# Fitting a minibinder to a surface made of loops

How can a helical protein grip a surface built mostly from loops? This site mixes greasy side chains, which favor burial, with charges and backbone groups that need polar partners once water is displaced. It belongs to a carbohydrate-binding domain-containing protein from Planctomycetaceae, and the binder is a 91-residue minibinder.

Target sequence: MSLLPASFLFRYSIPVKRIDRLPRAKAPVLKLPKSCEIPFPSEMDDVPQFAKLAMAWNSEGLALAVTVSGKTDWPNCSPDAPHSADRIQIWFDTRDTQNIHRASRYCHRFVLLPIGEGSDGMEPFLKQVPVPRASEDAPDIDIDSVLLESEADQSGYRVAVWFPTESLQGFDPETYSRLGFYITVHDDEHGQQVFTLGDDFPYESDPSMWASLELDSGTD

Starting binder sequence: NELAKRLEALAFEALAMMYEIEAELKEGTPAAKKSVRKKLKRLAEIKKFLEENAGYGNEDNENDEHDNLLVYRIYWQVRAVIRKAEAELAQ

Backbone model:
Amino acid sequence: MSLLPASFLFRYSIPVKRIDRLPRAKAPVLKLPKSCEIPFPSEMDDVPQFAKLAMAWNSEGLALAVTVSGKTDWPNCSPDAPHSADRIQIWFDTRDTQNIHRASRYCHRFVLLPIGEGSDGMEPFLKQVPVPRASEDAPDIDIDSVLLESEADQSGYRVAVWFPTESLQGFDPETYSRLGFYITVHDDEHGQQVFTLGDDFPYESDPSMWASLELDSGTD
Amino acid sequence: NELAKRLEALAFEALAMMYEIEAELKEGTPAAKKSVRKKLKRLAEIKKFLEENAGYGNEDNENDEHDNLLVYRIYWQVRAVIRKAEAELAQ
């Protein structure tokens, strides 16, 4: 039994590369190069590592892509009950305040499903949800301004989202280069992969438990 | 600030004991388990002190800001270690 994850001692700060030509001209429009992969600091602990994360930014927005492999069945996703099965949860703090324990209007939370939407049930789905115990909820985003793409089969999936800068309250990456960030991936076959701290810590509601992303200029 | 120094000192005492508990549970001898139980009593005292003097763990009184995030993270780890180690000792 591992009692002491290495990740609880630090708030991690992880660079995110700038890529100016995003979204790309041709599908898949949110395909990111390997250099944009973001390691889960939790890999130093006994946390499952079945998902890979890639991220990139530019002056127009933020791309996030998750790839899950090693499955033997289709992802199990339900937009009507998005927390019930396979899902990705994402938290952002556009101020990266770090020392707050109750979310503010700058703290955003999303549930991302690789499939489950559309007439055939094969389209990705994104839902903004409140951060528990927030002192003030982030404004509702214009969900139609967000780009979603996915590819799925019985062995895994890739799902990607593009958040335009105007979709996230307080997000101004050219003038404020830090972003509070957390992510979890739930999969019925593999379990849960957390970015840093697991369920013993209140990462769902407490932004001080998140990591920081440094929005790297990407040019040397 | 004397209270802040004391909270920090207690948190680091707890941190050291938590690593010792992990090692002693892996050892698993009766003497190691006895040592773990003694450390768990001390951890419970530290947890209570942090709750009473720093306001940790109380949703209604929890501050929007804290000035020592490491002590706060240690507190949450202490909660987890107490629960998990007690469960393991109970079989």

Initially, binder helix 1 lies against target Leu3, Leu4 and Phe8. Helix 3 shares that patch and reaches target Asp200, Phe201 and Met209, while the loop preceding it meets target His101 and Arg102.

All structures and binding effects here are computed, and none has been tested experimentally. Each variant is made from the baseline, the best design so far, and compared with it. Mutations always refer to the binder.

## Variant 1

Modeling places p.Leu69Asn/p.Arg73Val/p.Ala80Arg far below the baseline. In binder helix 3, Arg73 lies against target Phe8 and hydrogen-bonds to the backbone of target Phe10 and Ser208, bonds that a valine side chain cannot make. Binder Leu69 only grazes the target, and Ala80 rests against target Asp200. The variant cannot be positioned reliably, so its contacts are unknown.

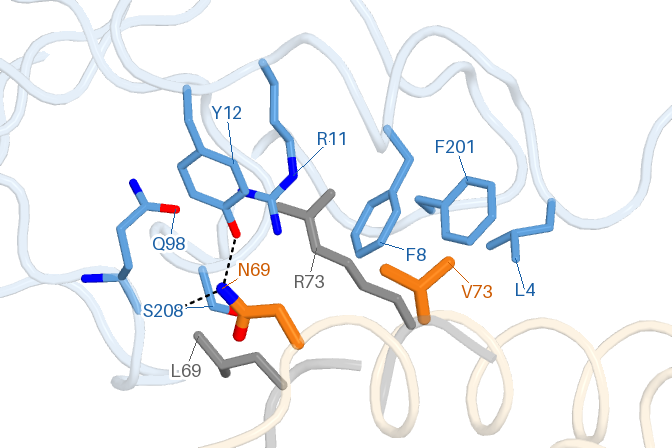
Mutations p.Arg73Val/p.Leu69Asn, with old side chains gray, new ones orange, and target residues including Phe8, Gln98 and Ser208 blue. Only one of the repeated predictions is pictured each time, with dashes for its possible hydrogen bonds; only those that persist from model to model count as bonds in the text.

## Variant 2

The predicted affinity of p.Lys26Arg/p.Ile74Lys sinks far below the baseline. Binder Lys26 in helix 1 and Ile74 in helix 3 only brush target Met1 and Phe8, respectively, and neither replacement holds a contact. Binder Leu15 and Leu70 also lose target Phe8 and Leu9. A charge at position 74 may disturb this hydrophobic cluster.

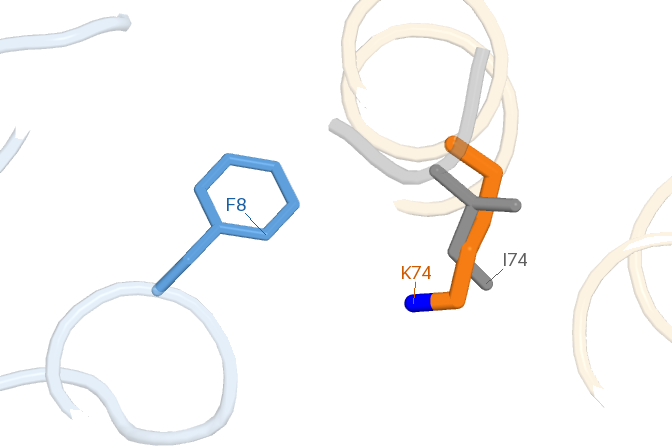
Mutation p.Ile74Lys beside target Phe8.

## Variant 3

Introduced into this binder, p.Glu22Asp/p.Asp64Met/p.Leu69Asn is predicted to be roughly neutral. In helix 1, Asp22 keeps the hydrogen bond to the backbone of target Leu3. In the binder loop, Met64 gives up a backbone bond with target His101 and a salt bridge with target Arg102. New bonds from binder Asn69 and Arg73 to the target backbone at Gln98 and Phe8 may compensate. The starting design remains the baseline.

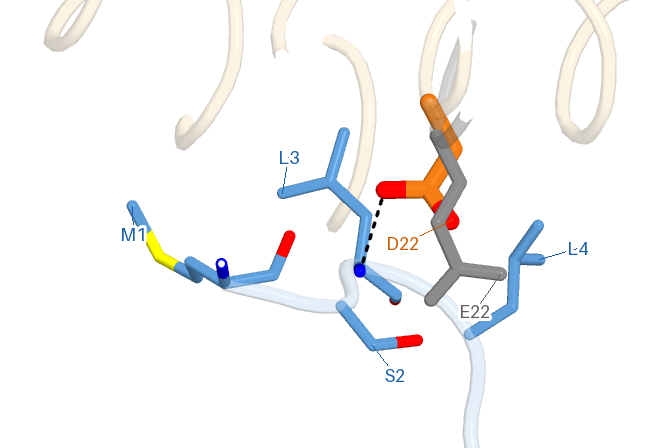
Mutation p.Glu22Asp near target Ser2 and Leu3.

## Variant 4

For p.Asp60Asn/p.Asn61Pro/p.Glu62Lys, the computed effect on binding is favorable. None of the three original loop residues holds a lasting contact. Now Pro61 nestles against target His101 and Arg102, Lys62 skims that histidine, and Asn60 stays free. Binder Asn63 and Asp67 also gain hydrogen bonds to target His101.

Proline restricts the backbone and may settle the loop in a useful shape, although removing two negative charges could matter too. All three mutations enter the baseline.

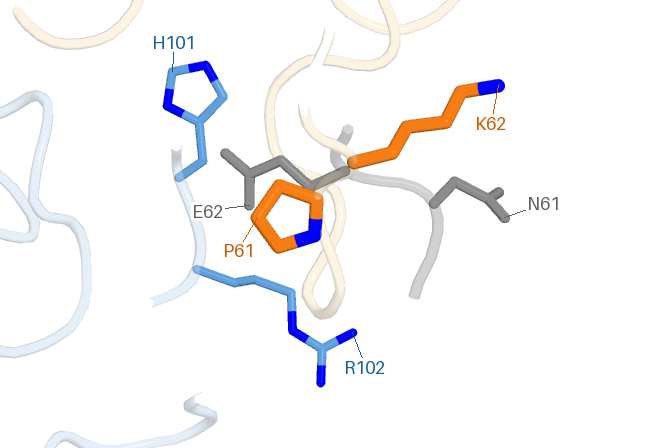
Mutations p.Asn61Pro/p.Glu62Lys by target His101 and Arg102, with the old binder overlaid on the new pose.

## Variant 5

In the model, p.Met18Val/p.Pro61Phe/p.Arg73Ile greatly weakens binding. Val18 in helix 1 loses methionine's contact with target Leu4, and Phe61 only grazes proline's former partners. Ile73 touches target Leu4, Phe8, Phe201 and Met209, but arginine's bonds to the target backbone vanish and the binder shifts. The added hydrophobic contact apparently cannot repay these losses.

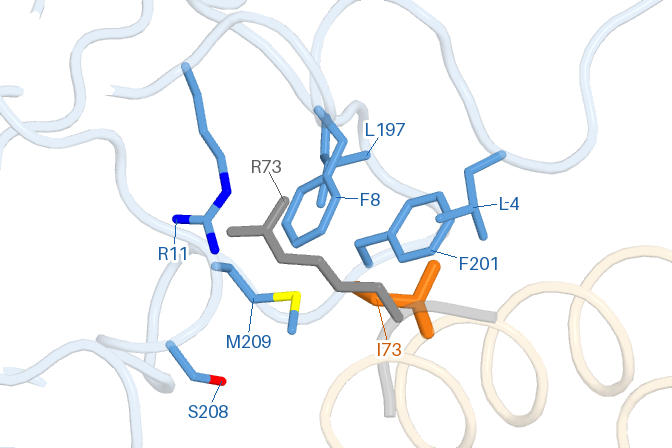
Mutation p.Arg73Ile among target Leu4, Phe8, Phe201 and Met209.

## Variant 6

The prediction puts p.Glu22Lys/p.Tyr72Met/p.Gln77Phe far beneath the baseline. Binder Glu22 and Gln77 both hydrogen-bond to the backbone of target Leu3. Tyr72, in binder helix 3, bonds to target Asp206 while touching target His101 and Met209. Replacing all three leaves no trustworthy model of the complex, so the damage cannot be assigned to any one.

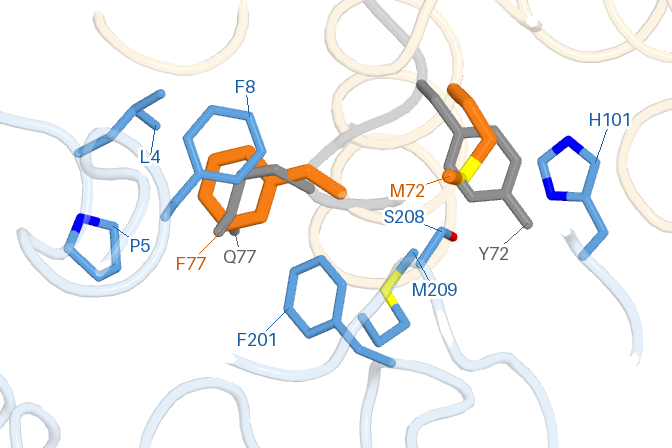
Mutations p.Gln77Phe/p.Tyr72Met with target Phe8, His101, Phe201 and Met209.

## Variant 7

With p.Leu15Phe/p.Leu69Asn/p.Ala80His, expected affinity falls far below the baseline. Phe15 in helix 1 retains target Phe8 and Leu9, while Asn69 loses target Asn99. His80 reaches further than alanine, hydrogen-bonding to target Asp200 and the backbone of target Ser2 and Leu3. Yet binder Met18, Glu22 and Leu70 all lose contacts. The larger side chains may gain locally while spoiling the fit elsewhere.

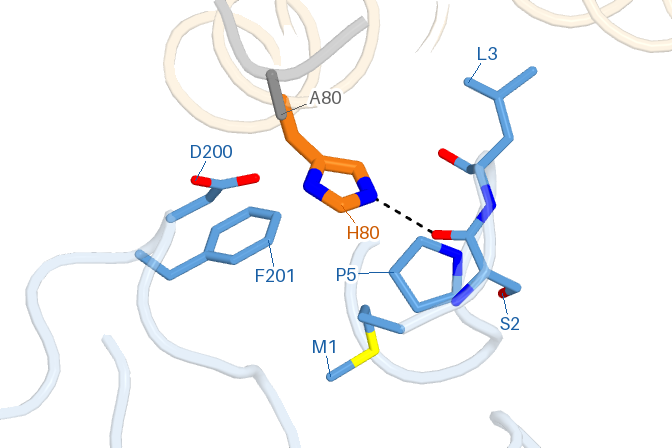
Mutation p.Ala80His amid target Ser2, Leu3, Asp200 and Phe201.

## Variant 8

Introducing p.Glu22Gln/p.Gln77Phe is a predicted setback for binding. Phe77 in helix 3 touches target Leu4, Phe8 and Phe201, as glutamine does, but both mutated positions lose their bonds to the backbone of target Leu3. Binder Met18 and Lys84 also lose target Leu4 and Leu3, suggesting that the ring is too bulky here.

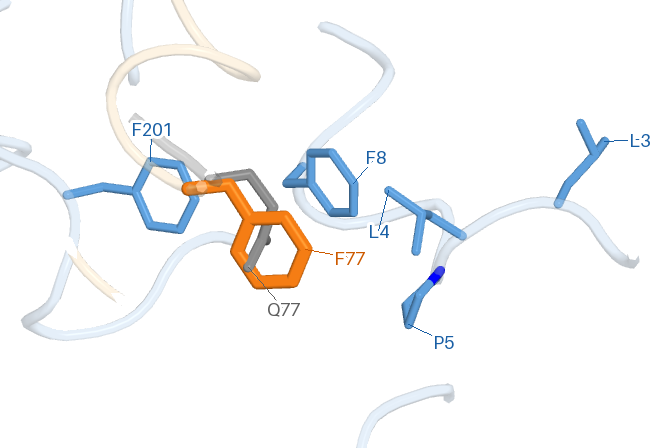
Mutation p.Gln77Phe facing target Leu4, Phe8 and Phe201.

## Variant 9

The modeled effect of p.Asn63Arg/p.Leu70Phe is unfavorable. In the binder loop, Asn63 touches target Ile100 and bonds to the backbone of target His101, whereas Arg63 finds no stable partner. In helix 3, Phe70 keeps only a trace of leucine's contact with target Leu9. Binder Leu15 and Pro61 lose contacts too, so the larger residues may unsettle both regions.

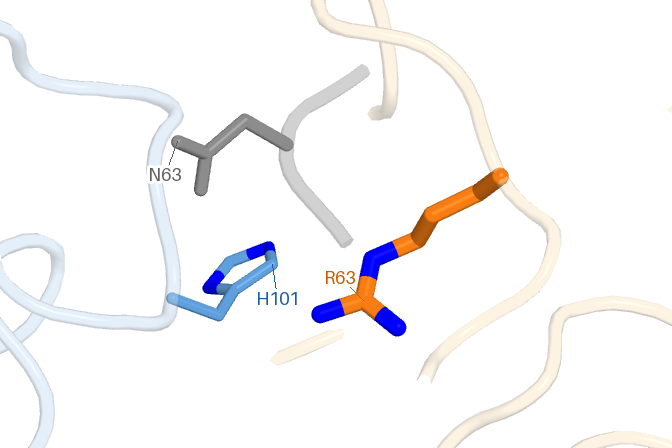
Mutation p.Asn63Arg near target His101, with the old binder overlaid on the new pose.

## Variant 10

In this binder, p.Glu22Arg/p.Asn60Glu leaves predicted binding about as it is. Arg22 trades the bond to the backbone of target Leu3 for packing against target Leu3 and Leu4, and loop position 60 remains disengaged. Arginine's long hydrocarbon stem may make up for the bond. Neither mutation is kept.

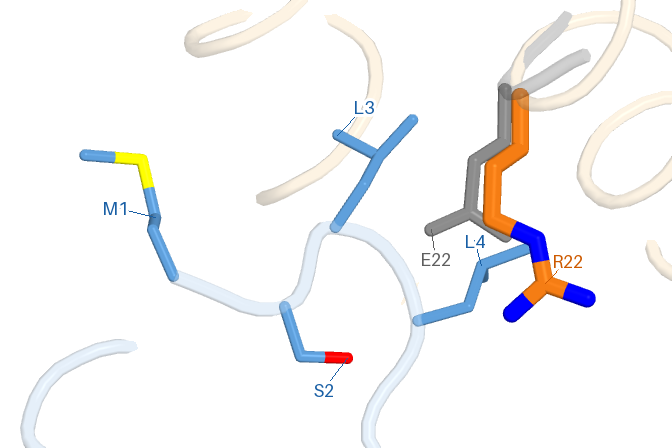
Mutation p.Glu22Arg alongside target Leu3 and Leu4.

## Variant 11

Modeling places p.His66Asp/p.Gln77Ala above the baseline. Binder His66 has no persistent contact in the current loop, but Asp66 pairs backbone to backbone with target Asn99 and hydrogen-bonds to target His101. Ala77 keeps only target Phe8 among glutamine's partners. Meanwhile, binder Glu22 gains a bond to target Ser2 and Glu65 meets target Asn99, though some packing elsewhere is lost.

Better loop anchoring may outweigh the losses, or alanine may let the helices seat more comfortably. Both mutations are carried forward.

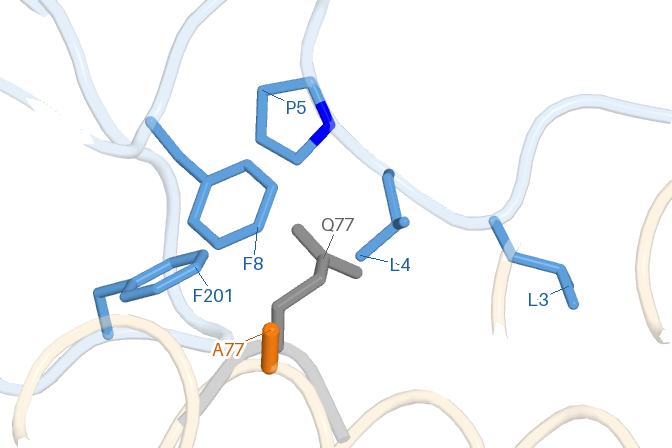
Mutation p.Gln77Ala opposite target Leu3, Leu4, Phe8 and Phe201.

## Variant 12

The computed affinity of p.Glu22Asp/p.Leu69Tyr/p.Lys84Arg drops below the baseline. Asp22 loses the bond to target Ser2, Tyr69 loses target Asn99, and binder Ile74 parts from target Leu9. Arg84 in helix 3 preserves lysine's contact with target Leu3 and salt bridge with target Asp200. Tyrosine, the least conservative change, is a plausible but unproven cause.

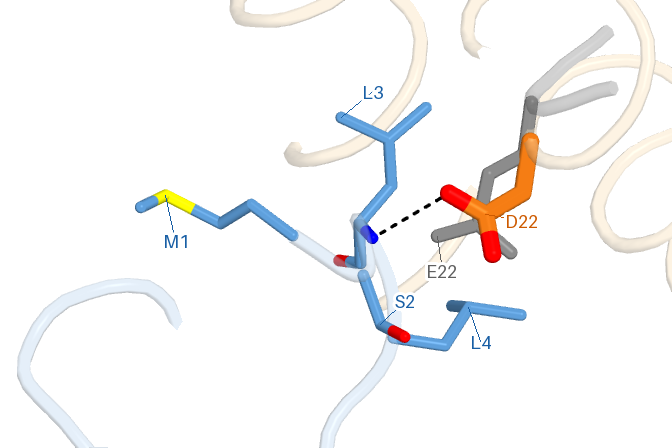
Mutation p.Glu22Asp with target Met1 through Leu4.

## Variant 13

Placed in this binder, p.Pro61Glu/p.Arg73Tyr/p.Ala77Val is a large predicted setback. Glu61 loses proline's hold on target Arg102. Tyr73 still bonds to the backbone of target Ser208 but releases target Phe8 and Leu9. Val77 adds target Leu4 and Phe201, yet binder Leu15, Leu70 and Ile74 lose hydrophobic contacts. Tyrosine seems unable to bridge the two target segments as arginine does.

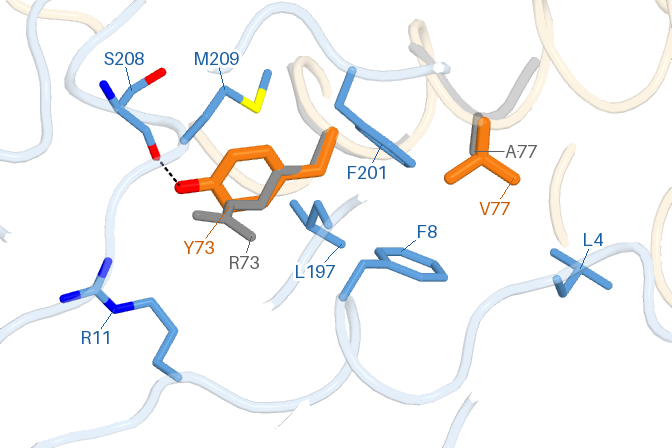
Mutations p.Arg73Tyr/p.Ala77Val among target Phe8, Phe201, Ser208 and Met209.

## Variant 14

For p.Ile21Val/p.Glu22Asp/p.Glu65Asp, the expected effect is about neutral. Position 21 in helix 1 scarcely reaches target Leu3 with either side chain, and loop residue Asp65 keeps target Asn99. Asp22 loses target Ser2 but retains its bond to the backbone of target Leu3, suggesting that the serine contact is dispensable. The baseline stands.

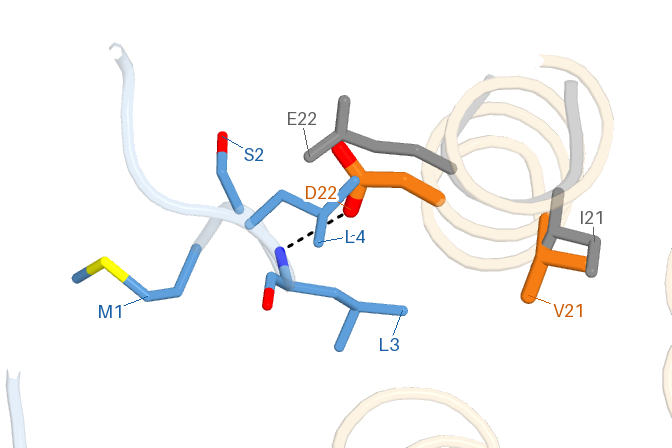
Mutations p.Glu22Asp/p.Ile21Val near target Ser2 and Leu3.

## Variant 15

Together, p.Glu22Arg/p.Glu65Arg/p.Asp66Gly weaken predicted binding. Arg22 touches target Leu3 without glutamate's hydrogen bonds, and Arg65 still meets target Asn99. Gly66 preserves the backbone pairing with target Asn99 but loses target His101. Since Arg22 is tolerated in variant 10, albeit on an earlier baseline, the loop changes are the likelier cause.

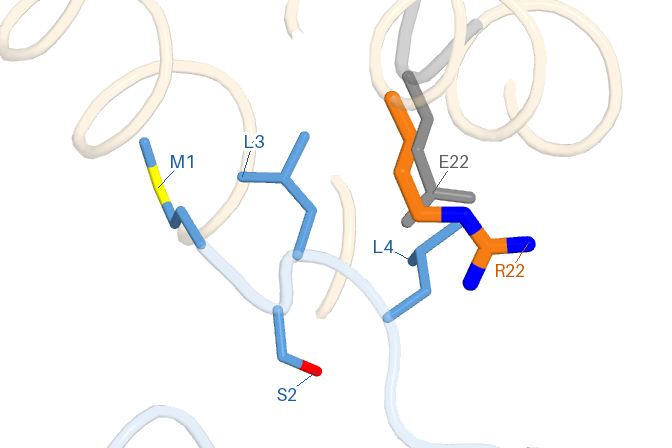
Mutation p.Glu22Arg beside target Ser2 and Leu3.

## What this target wants

The best design is variant 11, which carries p.Asp60Asn/p.Asn61Pro/p.Glu62Lys/p.His66Asp/p.Gln77Ala. It is predicted to bind far better than the start, with a confidently modeled interface.

Final binder sequence: NELAKRLEALAFEALAMMYEIEAELKEGTPAAKKSVRKKLKRLAEIKKFLEENAGYGNENPKNDEDDNLLVYRIYWAVRAVIRKAEAELAQ

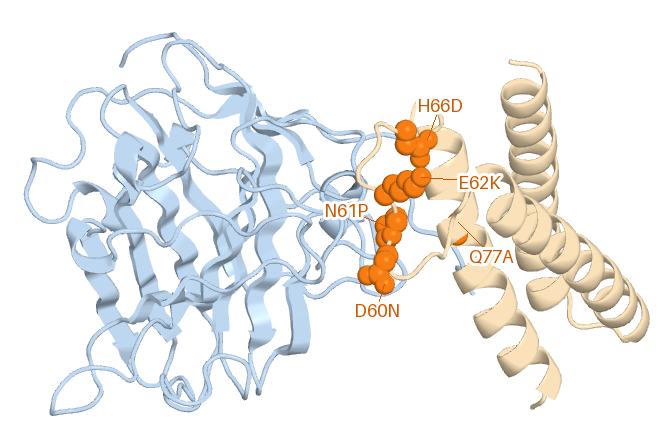
The final complex, with the target pale blue, the binder pale orange, and side chains that differ from the start as orange spheres.

The predictions favor hydrophobic cover for target Leu3, Leu4, Phe8 and Leu9, supplied by binder Leu15, Met18, Tyr19, Leu70, Ile74 and Val81. Binder Trp76 similarly covers target Phe201, Pro202 and Met209, although no variant tests it.

Polar anchors accompany this packing. Binder Arg73 links the target backbone at Phe8 and Ser208, and every variant replacing it fares far worse, though always with other mutations present. Binder Tyr72 bonds to target Asp206, and the positive Arg83 and Lys84 pair with target Asp200. In the binder loop, the models favor rigid Pro61 with short, polar Asn63 and Asp66. Binder position 22 is more forgiving, with glutamate, aspartate or arginine tolerated in some combinations.

The predictions also favor alanine at binder positions 77 and 80. As far as combined mutations can show, they argue against bulk at those positions, charge at 74, aromatic rings at 69 and 70, and any local gain in contact that costs the surrounding fit.